The target was a Dual OB-containing domain-containing protein from bacteria.

Target sequence: MAYVKRIVCLANSCKPRGRCIAGKEMLATGEYGGWIRAVSARSTAEVSLFECEYRDGTIPVLMDIIDVPMRFAAPQDHQTENHVIDIGRWMKRGRLSWDELEELCEQPESIWINSDHTNQGQYDCISREEAATLGNSLMLIHKKDFTVEVTSRIWDGVRSRTYRGKFDHNGAHYNLSVTDPVVRDVFQEHKEGDYPLKDVYLCISLTEPYKEDGRCHKLVAAVIGNPPLRA

Starting nanobody binder, numbered sequentially along its chain: QVQLVESGGGLVQPGGSLRLSCAASGFTFDEYIMNWVRQPPGKGLEWVSDITGKRQIKTYVDSVEGRFTIIRDNDKKMVYLQMTSLKTEDTAVYYCAKDIWTNGELVLQHEGQGTQVTVSS

Predicted structure:
């Protein structure tokens, strides 16, 4: 049975074949519900730019309040928040104000489980078995200090840039990959180095196991500042 | 039986003000989003504004933001649309509507007769 979910967009991150769009439900009472991850029925689950397009041809940005047509809930392991989108235009209803973000935050003791890391990161991944003990894959946290690390690599003559987010939370230091395209746009012409940001909200996501290493990765899917990093 | 009765429309000059009212009955009023939707002459329905039940969070289409205010009174089961700085393009029949959702289209689930607003010099 088809339905509509009203969500506050808190992530719109790049994936190889589309977008990862997620947010918190706004109930008819005006109270906030849980996280909703908008997925397609395709095996990659990514939402295409065409599928998330508003009537005027633009796509969702962070803090948009959106009515999203849905077909059914489709929890997948620790990604329990998945809802499969239906045919239909997404409808922008308004925008969340900066002052309302704190109400949406989780207060986790840690960013899931701090057991493993990639060569480039810190506490940035966990095993499939550890992820299976979890009941969620999304959180919003408020950080007074957050650093964007910009690096470049040359591989087979091709320059690529890497964006990582560094922050402390409850005594643990995290170094996570950043998939927020606004961060890429803001920092693409910057020199390699560390760029501190103050007073930001972070949407953190936990992936499906990557084919390359079999582990679930923690990603910074959105960096929300005031004023916005890019309007 | 869901019933929605709109009133308060009329003829007004550009820059003028009007307040529309909607009396609602037949459902648990504070559990539903209430909407204002309008139909300009010779055109389809356009969503204008909505308001959530208990927390009364308000949203507006861009063209009316700053000029229109949606208000609800849950005790009296009333919804209002306070319109100011009216423009000729605001001319339409205005309907209040309970919790509209679509298969990609704006659909009135339960509609009253509407109330005509005409903005003309």
């Amino acid at each position: 049975m088809a339905y509509v979910k009203r969500i506050v967009c808190l992530a719109n991150s790049c994936k190889p074949r589309g977008r990862c769009i997620a947010g918190k439900e706004m109930l008819a009472t005006g109270e906030y519900g849980g996280w909703i991850r908008a997925v397609s029925a395709r095996s990659t689950a990514e939402v295409s730019l065409f599928e998330c397009e508003y009537r005027d041809g633009t796509i969702p940005v962070l803090m948009d309040i959106i009515d999203v047509p849905m077909r059914f809930a489709a929890p997948q392991d620790h990604q329990t928040e998945n809802h499969v989108i239906d045919i239909g235009r997404w409808m922008k209803r308004g925008r969340l104000s900066w002052d309302e973000l704190e109400e949406l935050c989780e207060q986790p003791e840690s960013i899931w489980i701090n057991s493993d890391h990639t060569n480039q990161g810190q506490y940035d991944c966990i095993s499939r078995e550890e992820a299976a003990t979890l009941g969620n894959s999304l959180m919003l946290i408020h950080k007074k200090d957050f650093t964007v690390e910009v690096t470049s690599r040359i591989w087979d003559g091709v320059r690529s840039r890497t964006y990582r987010g560094k922050f402390d939370h409850n005594g643990a230091h995290y170094n996570l990959s950043v998939t927020d395209p606004v961060v890429r746009d803001v920092f693409q012409e910057h020199k390699e180095g560390d760029y501190p940001l103050k007073d930001v909200y972070l949407c953190i996501s936990l992936t499906e196991p990557y084919k390359e290493d079999g582990r679930c990765h923690k990603l910074v899917a959105a960096v929300i500042g005031n004023p916005p990093l890019r309007a | 039986q869901v019933q929605l009765v709109e009133s308060g429309g009329g003829l007004v000059q550009p820059g003028g003000s009007l307040r529309l009212s909607c009396a609602a009955s037949g459902f648990t009023f504070d559990e539903y989003i209430m909407n204002w939707v309008r139909q300009p002459p010779g055109k389809g329905l356009e969503w204008v504004s909505d308001i959530t039940g208990k927390r009364q969070i308000k949203t507006y289409v861009d063209s009316v933001e700053g000029r229109f205010t949606i208000i609800r009174d849950n005790d009296k089961k009333m919804v209002y649309l306070q319109m100011t700085s009216l423009k000729t393009e605001d001319t339409a029949v205005y309907y209040c509507a309970k919790d509209i959702w679509t298969n990609g289209e704006l659909v009135l689930q339960h509609e009253g007769q509407g109330t005509q607003v005409t903005v003309s010099s």

All structures and binding effects described here were computed, not measured.

The first variant, Lys54Asn, was predicted to underperform the starting design. The change replaced a long, positively charged binder side chain with a short, neutral amide. Neither molecule could be placed reliably on the target, so no particular contact could be blamed.

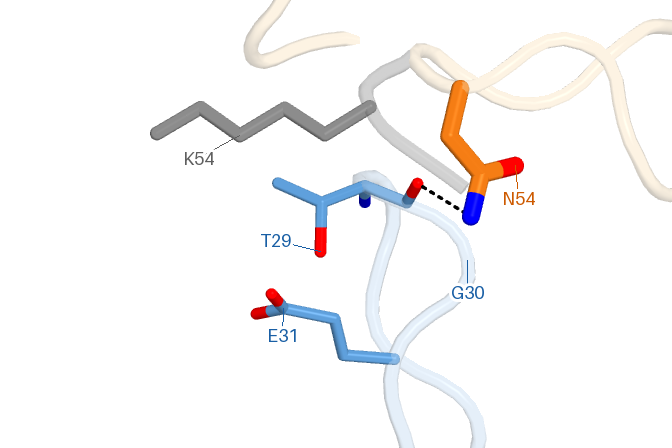
Lys54Asn beside target Thr29, Gly30 and Glu31, with the old side chain in gray, the new one in orange and target residues in blue. In every panel, a dashed line is a polar contact in that particular model; only those that persist from model to model count as bonds in the text.

Introducing Ile57Ser into the starting design gave looser predicted binding. Serine offers a small hydroxyl-bearing group in place of a branched hydrocarbon. The loss of nonpolar surface may have mattered, but the binding geometry was uncertain both before and after.

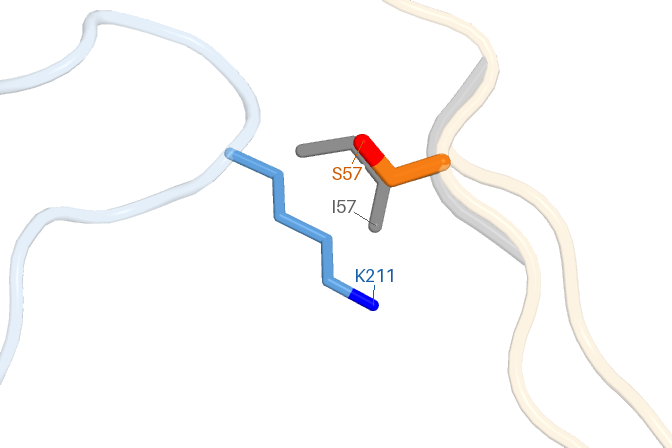
Ile57Ser near target Lys211, with the old binder laid onto the new pose.

Computed affinity after Ile33Val stood below that of the starting design. Valine keeps the branching of isoleucine and is only one carbon smaller. With no dependable model of either complex, the cost of this trimming went unexplained.

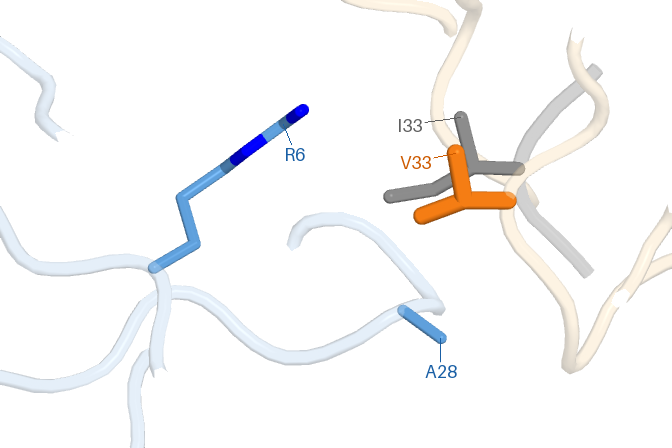
Ile33Val with target Arg6 and Ala28.

The Ile33Gln variant was also expected to bind more weakly than the start, and its position on the target was again unresolved. Since a smaller hydrocarbon and a polar amide both fell short, binder position 33 appeared to prefer the size and nonpolar character of isoleucine.

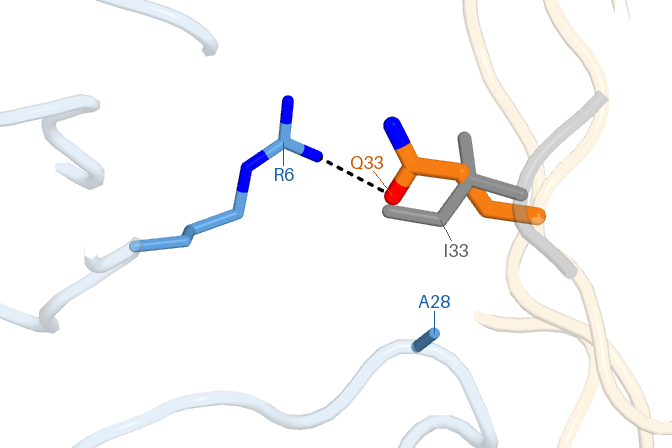
Ile33Gln with target Arg6 and Ala28.

Arg55Gln underperformed the starting design in the predictions. The binder side chain stayed polar but became shorter and lost its positive charge. Either difference could have contributed, and there were no trustworthy contacts to decide between them.

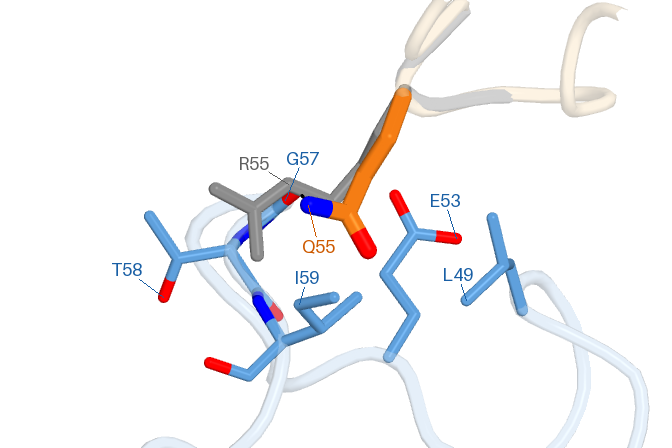
Arg55Gln near target Leu49, Glu53, Gly57, Thr58 and Ile59, with the old binder laid onto the new pose.

With Thr52Ile, modelled binding loosened. The change exchanged threonine's hydroxyl for extra hydrocarbon bulk, but the complex was too poorly defined to show why this was unfavorable. The starting sequence remained the best design so far.

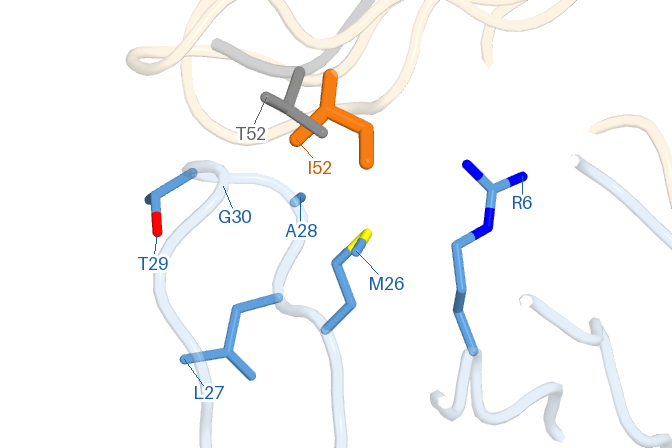
Thr52Ile with target Arg6 and the stretch from Met26 to Gly30.

Predicted affinity after Gln56Asn stood above that of the starting design, and the change was carried forward. Shortening this binder side chain by one methylene, while keeping its amide, yielded a complex with a credible geometry. Asn56 itself made no consistent contact with the target. Its benefit was therefore probably indirect, perhaps through the shape of the binder loop that carried it.

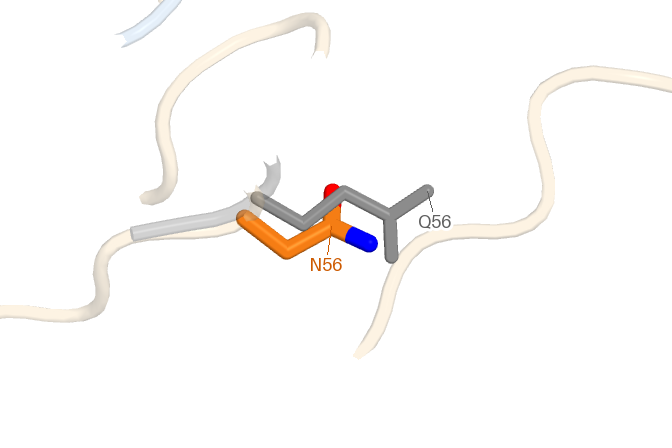
Gln56Asn, with no target residue close enough to be drawn.

Set against this new best design so far, the Arg55Asp variant was predicted to bind far more weakly. Binder Arg55 had formed a backbone-to-backbone hydrogen bond with target Thr29, rested against Gly30 and Glu31 in the same loop, and made a salt bridge to Glu103 in a target helix. With aspartate, the binder no longer had a well-defined placement. A short, negative side chain could not preserve that salt bridge and was probably repelled by the nearby glutamates.

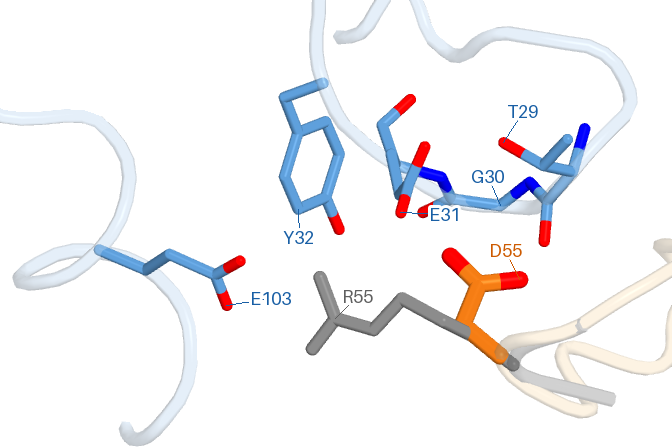
Arg55Asp laid onto the earlier design's pose, with target Thr29 to Tyr32 and Glu103.

Ile57Leu fell far short of the best design so far in computed binding. Binder Ile57 had nestled against target Met26 and Gly30, whereas the leucine variant could not be positioned with confidence. The two side chains are equal in size and similarly hydrophobic, which suggested that shape mattered here and that nonpolar character alone was insufficient.

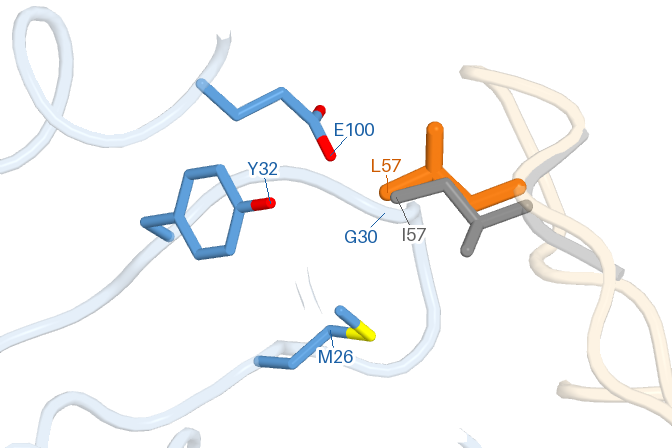
Ile57Leu with target Met26, Gly30, Tyr32 and Glu100.

Introducing Asp50Thr produced much looser predicted binding. Binder Asp50 had formed a salt bridge with Arg6 on a target strand, and after the change the arrangement of the complex became uncertain. Neutral threonine cannot balance the charge of an arginine, so loss of the ion pair was the likely cause.

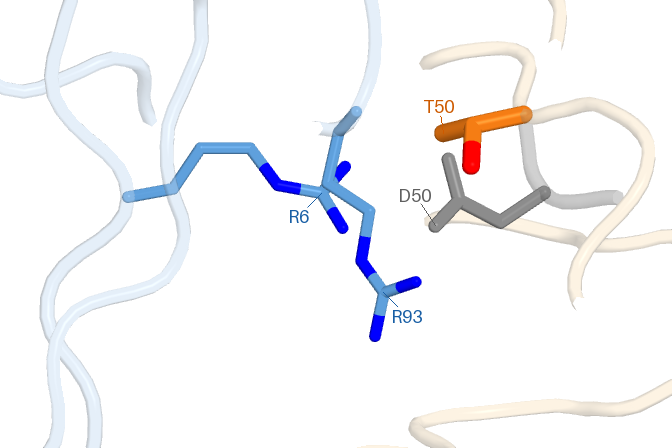
Asp50Thr with target Arg6 and Arg93.

Modelled affinity after Arg55Lys stood about level with that of the best design so far. Lysine reproduced arginine's contacts with the target: the backbone hydrogen bond to Thr29, the packing against Gly30 and Glu31, and the salt bridge to Glu103. Either long, positive side chain apparently served. As there was no clear gain, Arg55 was retained.

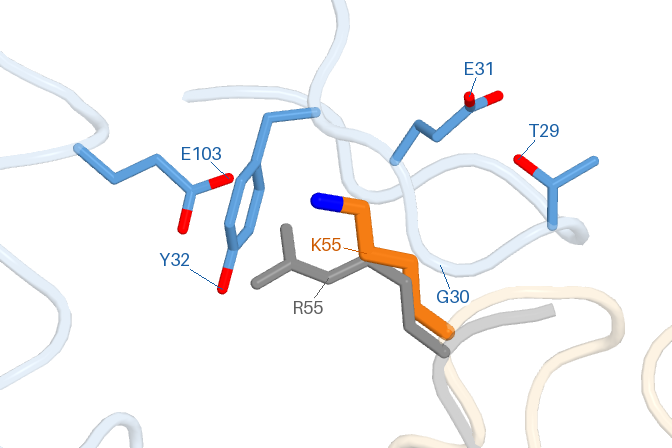
Arg55Lys with target Thr29 to Tyr32 and Glu103.

The Arg55His variant was expected to bind far more weakly than the best design so far. The defined contacts of arginine with the target's Thr29 to Glu31 loop segment and Glu103 gave way to an unresolved complex. Histidine is shorter than arginine and mostly uncharged at neutral pH. Taken with the glutamine, aspartate and lysine variants, this pointed to a need for a positive charge on a long side chain at binder position 55.

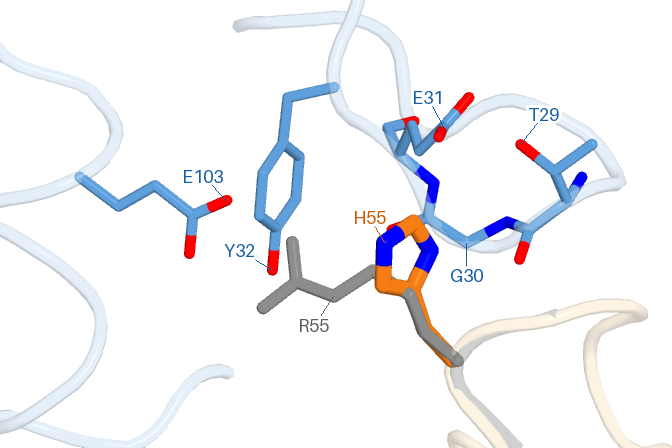
Arg55His laid onto the earlier design's pose, with target Thr29 to Tyr32 and Glu103.

Ile57Phe was predicted to outperform the best design so far and was kept alongside Gln56Asn. Isoleucine had touched target Met26 and Gly30. Phenylalanine held on to Met26, gave up Gly30, and reached the target strand residues Ile65 and Arg93. A broad aromatic ring can lie against both hydrophobic side chains and arginine, and it plausibly covered this patch in a way that serine, leucine and isoleucine could not.

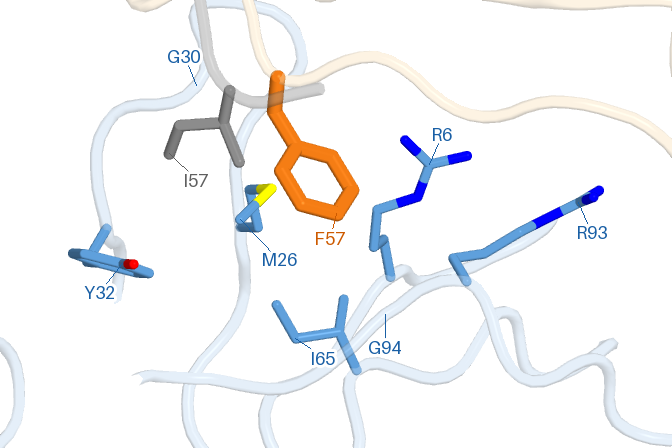
Ile57Phe among target residues including Arg6, Met26, Gly30, Ile65 and Arg93.

Adding Thr59Ala gave much tighter predicted binding, and this change too was carried forward. Binder residue 59 lay against target Arg93 both before and after, so its own contacts did not explain the gain. Elsewhere, binder Arg55 acquired a salt bridge with target Glu100 and ceased to lean on Glu31. The smaller alanine may have let the binder settle a little differently, bringing Arg55 within reach of another acidic partner.

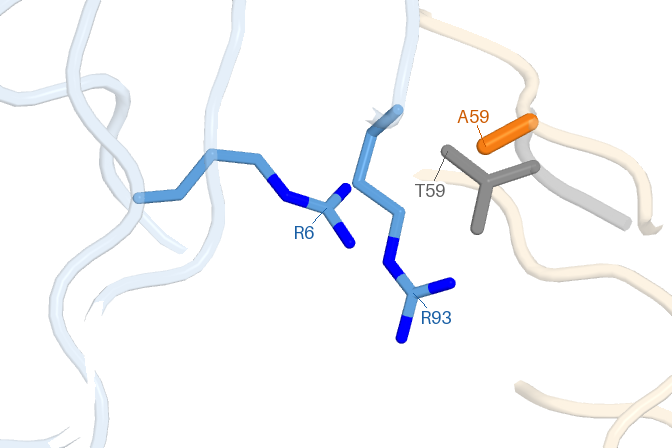
Thr59Ala with target Arg6 and Arg93.

Computed affinity after Lys54Arg stood roughly level with that of the best design so far, and Lys54 was retained. Both binder residues lay against target Thr29 and shared a backbone hydrogen bond with it. Arginine added a salt bridge to target Glu31 without evident benefit, perhaps because the cost of desolvating and ordering the charged groups offset their attraction.

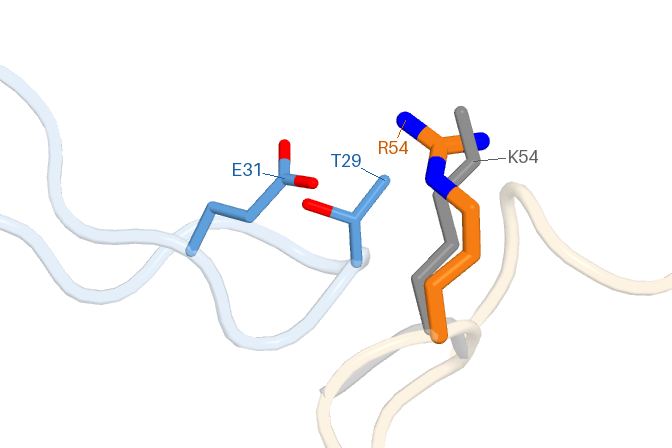
Lys54Arg with target Thr29 and Glu31.

The best design overall combined Gln56Asn, Ile57Phe and Thr59Ala. It was predicted to bind far better than the start, through a confidently modelled interface.

Its sequence: QVQLVESGGGLVQPGGSLRLSCAASGFTFDEYIMNWVRQPPGKGLEWVSDITGKRNFKAYVDSVEGRFTIIRDNDKKMVYLQMTSLKTEDTAVYYCAKDIWTNGELVLQHEGQGTQVTVSS

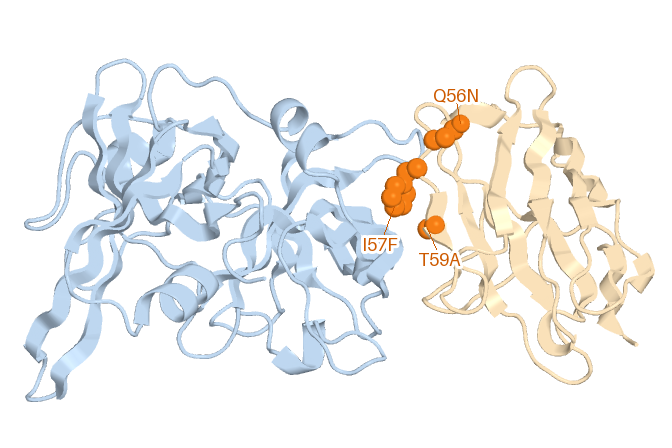
The whole final complex, with the target in pale blue, the binder in pale orange and the side chains that differ from the start as orange spheres.

Against this target, the predictions favored a binder that paired its backbone with a target loop and matched the surrounding charges. Binder Gly53 hydrogen-bonded to the backbone of target Ala28, and Lys54 and Arg55 to that of Thr29. Beside them, binder Ile33 rested on target Ala28, and binder Thr52 on Ala28 and Gly30. Position 55 called for a long, positive side chain facing target Glu100 and Glu103, while position 54 accepted lysine or arginine. Position 50 favored aspartate opposite target Arg6, despite the like charge of target Asp67 nearby.

The preferred packing placed an aromatic ring at binder position 57, against target Arg6, Met26, Ile65 and Arg93, and a small alanine at 59, also against Arg93. Asparagine was favored over glutamine at 56, apparently for an indirect reason. Binder Trp47 and Trp101 touched target Arg93 and Val4, respectively, but were never varied. The predictions weighed most heavily against aspartate or histidine at 55, threonine at 50 and leucine at 57. In the less well-defined starting design, they also disfavored valine or glutamine at 33, isoleucine at 52, asparagine at 54, glutamine at 55 and serine at 57.